# Substitutions in a minibinder against a tautomerase cis-CaaD-like domain-containing protein

The target is a tautomerase cis-CaaD-like domain-containing protein.

Target sequence: MPLWKIYHPVGAFTGEDKQALSKRITEIYSPVLPRFYVGVIFQEIAADSFYIGGEPTKNFVRIHADHIARTLNSDEARARFLARVDAALDPFIKDRGFDWEFHVDETPFELWTIQGLRPPRPGTEDEKRWIAENKPSPRTHA

Starting binder sequence: SKPLTYDEVLNYMIDELDKLINSDDDKNLYDNFLMAMIEVGAAVDRIPDEKLRKKARKIMKEIISEVRDVGEDPDKQRKAFRKMRDKVKKNQ

Predicted complex (target, then binder):
Amino acid sequence: MPLWKIYHPVGAFTGEDKQALSKRITEIYSPVLPRFYVGVIFQEIAADSFYIGGEPTKNFVRIHADHIARTLNSDEARARFLARVDAALDPFIKDRGFDWEFHVDETPFELWTIQGLRPPRPGTEDEKRWIAENKPSPRTHA
Amino acid sequence: SKPLTYDEVLNYMIDELDKLINSDDDKNLYDNFLMAMIEVGAAVDRIPDEKLRKKARKIMKEIISEVRDVGEDPDKQRKAFRKMRDKVKKNQ
Repeated sequence: MPLWKIYHPVGAFTGEDKQALSKRITEIYSPVLPRFYVGVIFQEIAADSFYIGGEPTKNFVRIHADHIARTLNSDEARARFLARVDAALDPFIKDRGFDWEFHVDETPFELWTIQGLRPPRPGTEDEKRWIAENKPSPRTHA
Repeated sequence: SKPLTYDEVLNYMIDELDKLINSDDDKNLYDNFLMAMIEVGAAVDRIPDEKLRKKARKIMKEIISEVRDVGEDPDKQRKAFRKMRDKVKKNQ
């Protein structure tokens, strides 16, 4: 489940910007993941709370994506993914003149729950149900 | 972004599936498939004709569903890749 955290200056993005950017980020993954797997958090940071190189910044956007239970396994795959990230973010970040930095963390499948449920493995009936419903749900008794 | 034709996108699907069929990377085969399908989705969105774009998107979703449903066995995954590659060729 991708979790994106976007740390940005107070006032950098409007509510419309946040909604549009969140949709673009979700669309990176939506061909292959249920949409509810993608979370995006925007965090406004006051000028006296955001430092780069030991100096305060008013123009920096710091972005972190945690890819849970999925890995990028070649230099080609990593480069292609980062290009997709640039395409999604550039209209809101690069093109607006922000400095910015992006990175990906990867978290093991075994350290992941949704609604207290262990997420299903590929090809299971639980996975088929979660995808069809676009939400987590416990197995019902048959 | 640069427009793509329906046939260019279907050729791209075939090329990505061929790479997966011939990959020695059993451990990462499914994750590599998912990442390839993210790129295919981006290519599908670049088809200007709405009817053809929807047709290509349906094919992509069928590929994803068929491969997902066979689970985590690399040999079954490669069999699904071959099946879906042949199906894509029939849609050209």

All structures and binding outcomes described here are computed by a structure prediction model, and none is measured in an experiment.

1. D31->S, in the binder's second helix, scores far below the starting design. The aspartate lies against target R70, forms a salt bridge with it, and hydrogen bonds to both the backbone and the side chain of target T71. With serine, the model cannot place the binder with confidence. Serine is shorter and uncharged, so it probably cannot hold the arginine and the threonine together as a carboxylate does. D31 stays.

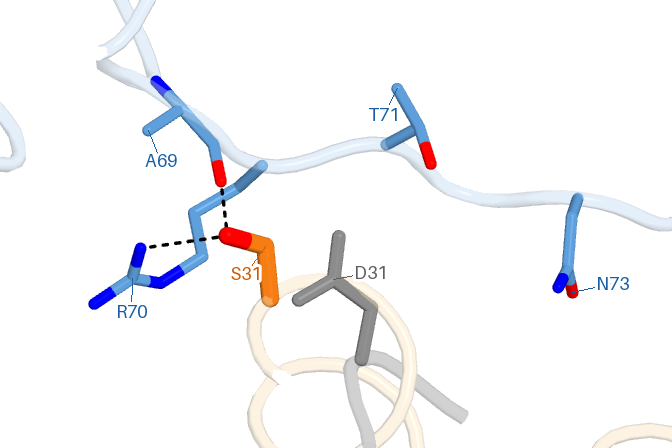
Binder D31->S, with the old side chain in gray, the new one in orange, and target A69, R70, T71 and N73 in blue. Dashes in these pictures mark polar contacts in a single prediction; the text counts only contacts that most of the models share.

2. With N28->H, in the loop leading into the second helix, the binder is predicted to bind more tightly than the starting design. The asparagine touches target N73 and hydrogen bonds to it, while the histidine keeps the contact without the bond. Its ring may offer N73 a broader surface, although the contacts alone do not explain the gain. H28 is carried forward in what is now the best design so far.

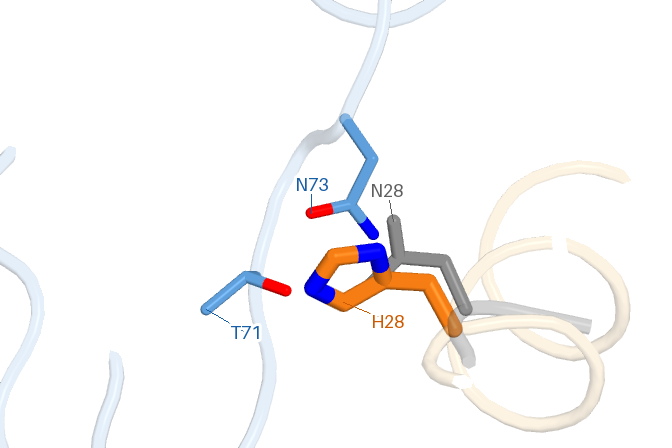
Binder N28->H beside target T71 and N73.

3. A42->L, further along the binder's second helix, scores below the best design so far. Both alanine and leucine rest against target R84, so the larger side chain finds no new partner. Elsewhere, binder M60 loses its contact with target P31. One reading is that the extra bulk shifts the binder slightly, at a cost to another part of the interface. Alanine is kept.

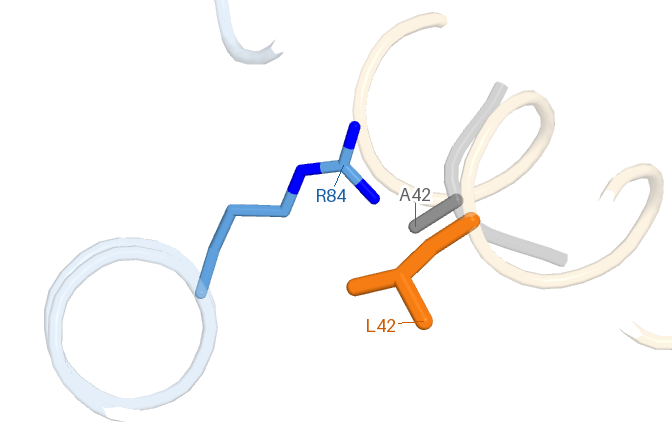
Binder A42->L next to target R84.

4. This round tries E72->D, in the loop after the binder's third helix, and predicted binding is far weaker than for the best design so far. The glutamate lies along target R121 and P122 and makes a salt bridge with R121. The aspartate variant yields no reliable model of the complex. Since the charge is unchanged, reach or geometry is the likelier problem: aspartate holds its carboxylate one carbon closer to the backbone. E72 remains.

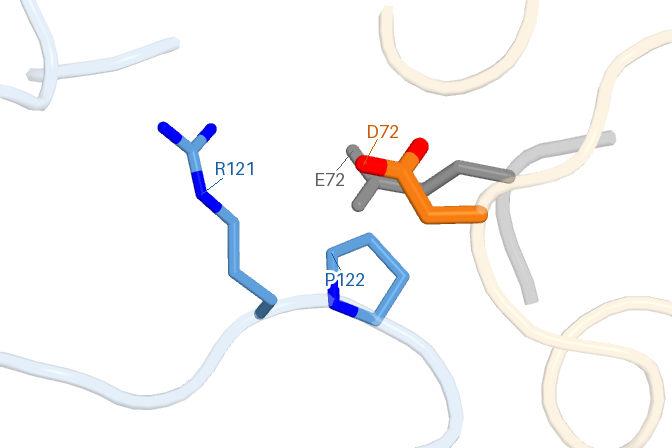
Binder E72->D with target R121 and P122.

5. L34->R, in the binder's second helix, falls far below the best design so far. The leucine makes contact with target V32 and R70, and the arginine variant has no dependable placement on the target. The substitution would put a positive charge next to both a nonpolar valine and another arginine, which plausibly combines poor packing with repulsion. The binder keeps L34.

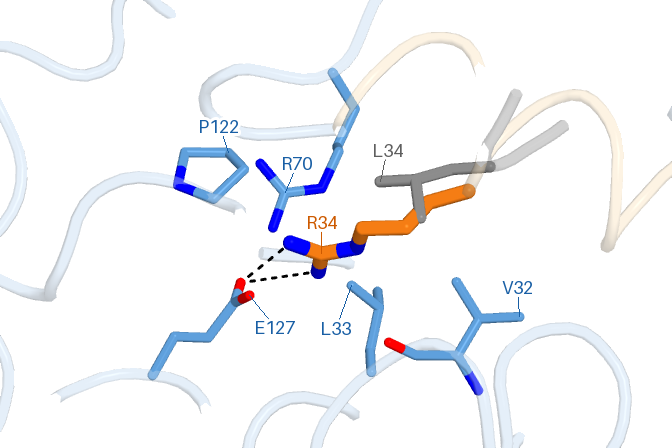
Binder L34->R among target V32, L33, R70, P122 and E127.

6. The binder loop substitution H28->S is predicted to bind far more weakly than the best design so far. Histidine leans on target N73, whereas with serine the binder's position becomes uncertain. Both histidine and the earlier asparagine reach N73, so serine may simply be too short, though that contact alone hardly accounts for so large a drop. H28 is retained.

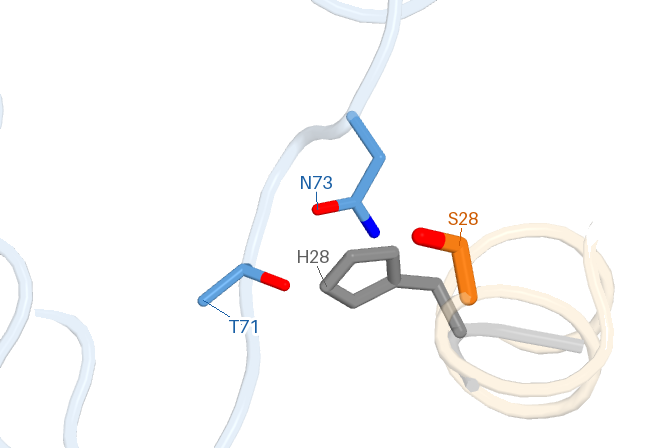
Binder H28->S, overlaid on the earlier design's pose, near target T71 and N73.

7. M60->I, in the binder's third helix, scores below the best design so far. Methionine sits against the ring of target P31, which isoleucine only grazes. Both side chains are hydrophobic, but methionine is long and flexible, while isoleucine branches close to the backbone. The shorter reach probably loosens the packing here, and M60 stays.

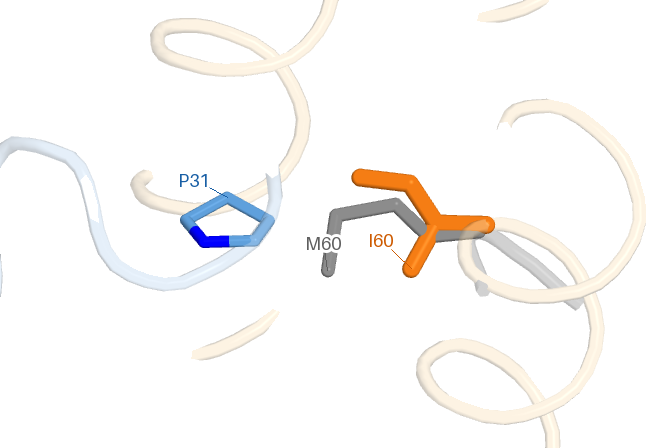
Binder M60->I beside target P31.

8. Reversing a charge in the binder's loop with E72->R gives a design that scores far below the best design so far. Glutamate pairs with target R121 and touches target P122, but with arginine the model settles on no trustworthy arrangement. A likely contributor is that attraction to R121 turns into repulsion. Taken with the aspartate result, this suggests that both charge and shape matter at this position. Glutamate is kept.

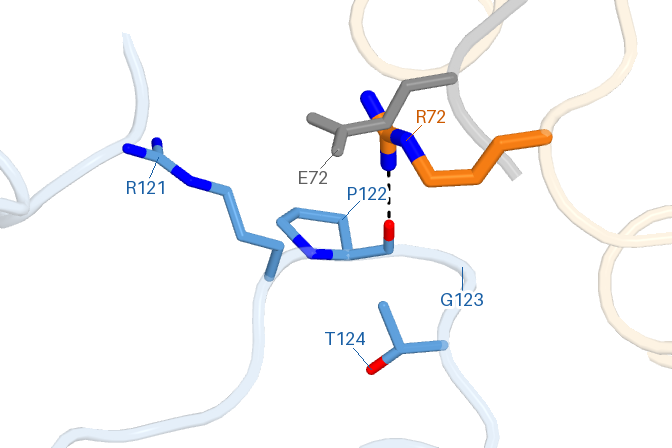
Binder E72->R near target R121, P122, G123 and T124.

9. With R68->S in its third helix, the binder is predicted to bind much more weakly than the best design so far. The arginine extends over target E127 and I131 and forms a salt bridge with E127, while its backbone hydrogen bonds to the backbone of target G123. The serine variant cannot be positioned reliably. Serine could in principle make the same backbone bond, so the result points toward the loss of the long, charged side chain. R68 remains in place.

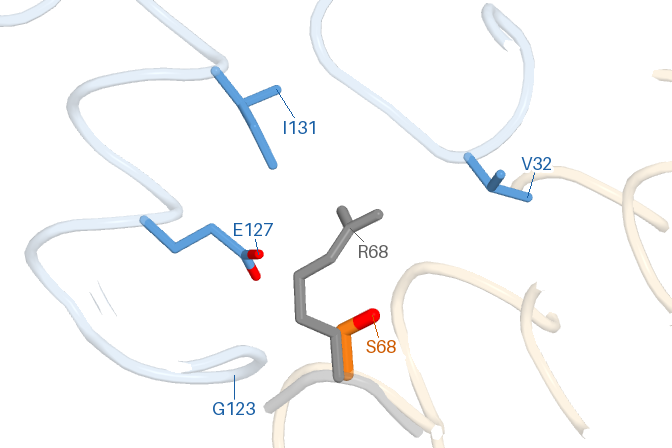
Binder R68->S with target V32, G123, E127 and I131.

10. E39->Q, in the binder's second helix, scores far below the best design so far. Glutamine lies against target R80 just as glutamate does, although binder Y30 loses its contact with target R70. These modest changes do not fully explain the size of the drop. The two side chains are similar in shape, so the negative charge may be what matters, with the positive target residues R80 and R84 nearby. E39 is retained.

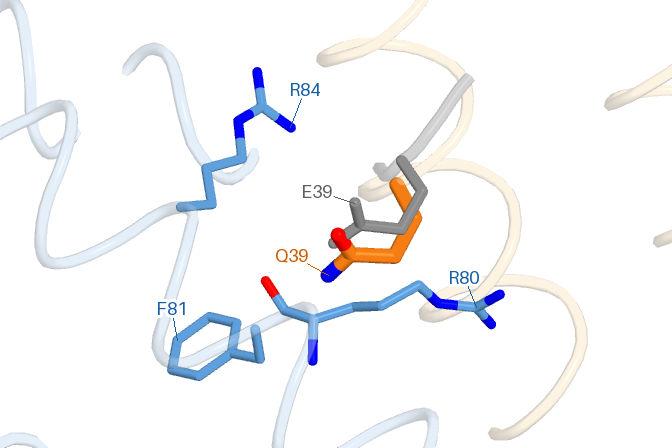
Binder E39->Q alongside target R80, F81 and R84.

11. M35->F, in the binder's second helix, scores far above the best design so far. Methionine touches only L72 on the target. Phenylalanine keeps that contact and also meets target H67, R70, T71 and F81. The broad, rigid ring appears to fill a pocket that methionine leaves partly empty, where a strand, a loop and a helix of the target come together. The aromatic neighbours H67 and F81 may suit it as well. F35 joins H28 in the best design so far.

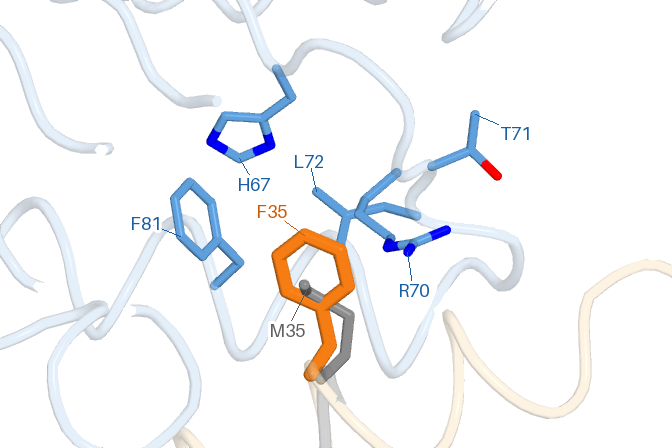
Binder M35->F among target H67, R70, T71, L72 and F81.

12. Predicted binding tightens with G41->S, also in the binder's second helix, compared with the best design so far. Glycine has no consistent contact with the target, whereas serine reaches target P31. The gain comes even though binder I38 loses touch with target I28. The new contact may be responsible, and replacing a flexible glycine may also steady the helix. S41 is carried forward with H28 and F35.

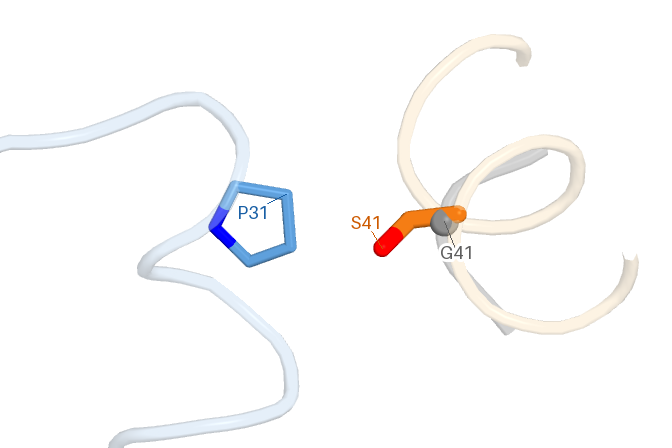
Binder G41->S next to target P31.

13. S41->L, at the same binder position, is predicted to bind more weakly than the best design so far. Leucine still touches target P31, and contacts appear elsewhere: binder M37 with target V32, binder I38 with target I28, and binder M60 with target P31. Binder E16 also no longer sits close to the like charge of target E76. All of this looks favorable, so the contacts do not explain the outcome. Leucine may be awkwardly large here, and more contacts need not mean a better fit. Serine stays.

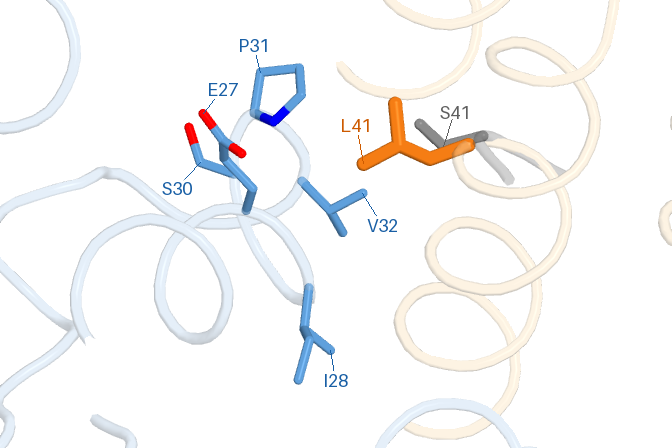
Binder S41->L with target E27, I28, S30, P31 and V32.

14. E72->I, in the loop after the binder's third helix, scores below the best design so far. Isoleucine preserves the contact with target P122 but gives up both the packing and the salt bridge with target R121, which probably explains the loss. The drop is milder than with aspartate or arginine. A nonpolar side chain may sit tolerably against the proline, but the binder now also carries F35 and S41, so those rounds are not directly comparable. E72 is kept.

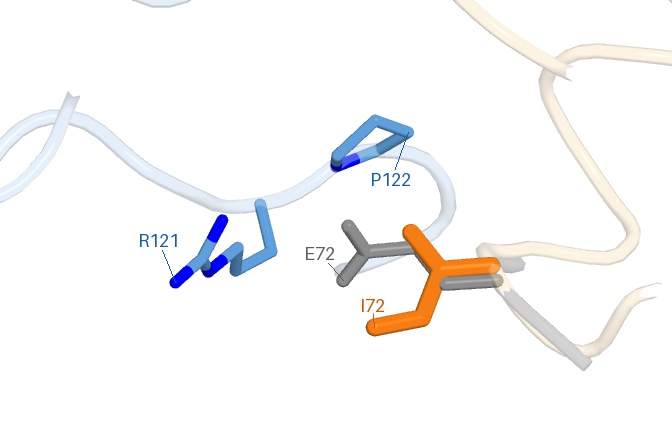
Binder E72->I beside target R121 and P122.

15. H28->N restores the binder's original loop residue and scores about level with the best design so far. Either side chain rests against target N73, while binder I38 loses its contact with target Y29 in the asparagine variant. Histidine's advantage in round 2 is no longer apparent, perhaps because a binder with F35 and S41 depends less on this loop. The value of a substitution can thus vary with the rest of the sequence. H28 stays.

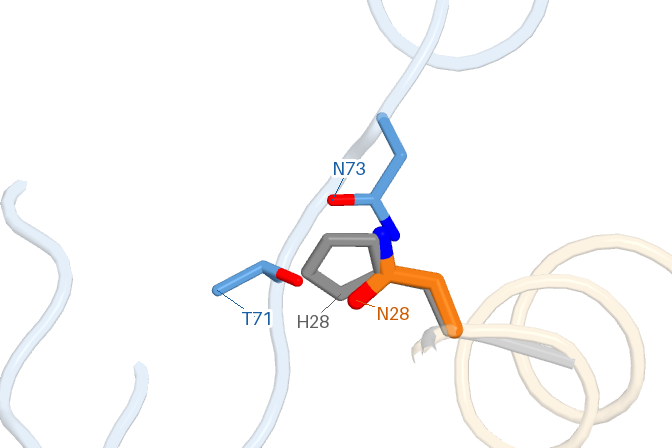
Binder H28->N near target T71 and N73.

16. A42->L, tried in the binder's second helix with F35 and S41 now present, scores below the best design so far. As in round 3, leucine meets only target R84, which alanine already touches. This time no contact is lost elsewhere, so the earlier loss at binder M60 is unlikely to be the whole explanation. The contacts show no clear cause, but the same outcome in two backgrounds suggests that a small side chain fits better. A42 is retained.

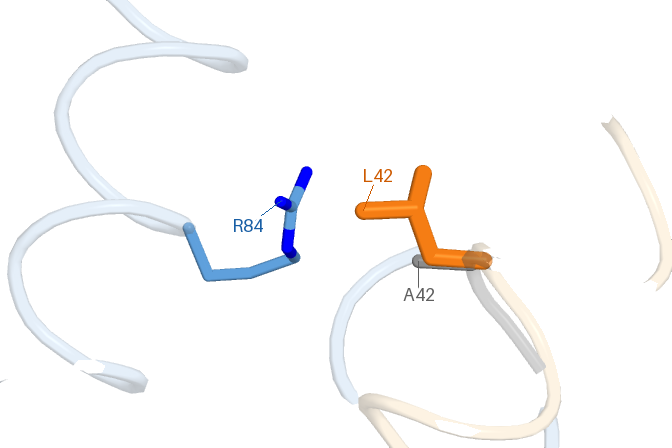
Binder A42->L shown with target R84.

The best design overall carries N28->H, M35->F and G41->S. It scores far above the starting design, and its interface is predicted with confidence.

Final binder sequence: SKPLTYDEVLNYMIDELDKLINSDDDKHLYDNFLFAMIEVSAAVDRIPDEKLRKKARKIMKEIISEVRDVGEDPDKQRKAFRKMRDKVKKNQ

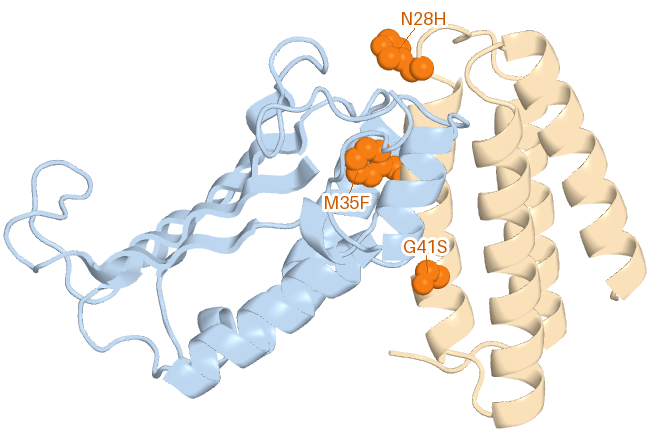
The whole final complex, with the target in pale blue, the binder in pale orange, and the side chains that differ from the start as orange spheres.

Against this target, the predictions favor an interface built around the binder's second helix. Phenylalanine at position 35 gives the largest predicted gain, sitting among target H67, R70, T71, L72 and F81. Nearby, the favored residues are aspartate at binder position 31, which engages target R70 and T71, and nonpolar leucine at 34, against target V32 and R70. Binder E39 is preferred with its charge intact, and in the final model it touches target R80 and forms a salt bridge with target R84. Binder Y30, N32 and I38 also meet the target, but no round tests them.

Around that helix, the predictions favor side chains with enough reach: arginine at binder position 68 for target E127 and I131, glutamate at 72 for target R121, and histidine or asparagine at 28 for target N73. Methionine scores above isoleucine at binder position 60, although its contact with target P31 is absent from the final model. Small residues do best at binder positions 41 and 42, with serine facing target P31 and alanine facing target R84.

The predictions argue against leucine at binder positions 41 and 42, against arginine at 34 or 72 beside the target's own arginines, and against serine at 28, 31 or 68. They also disfavor replacing the charge at 72 with isoleucine. Even the conservative binder substitutions E39->Q and E72->D are predicted to weaken binding greatly, so both the charge and the length of these acidic side chains are worth preserving.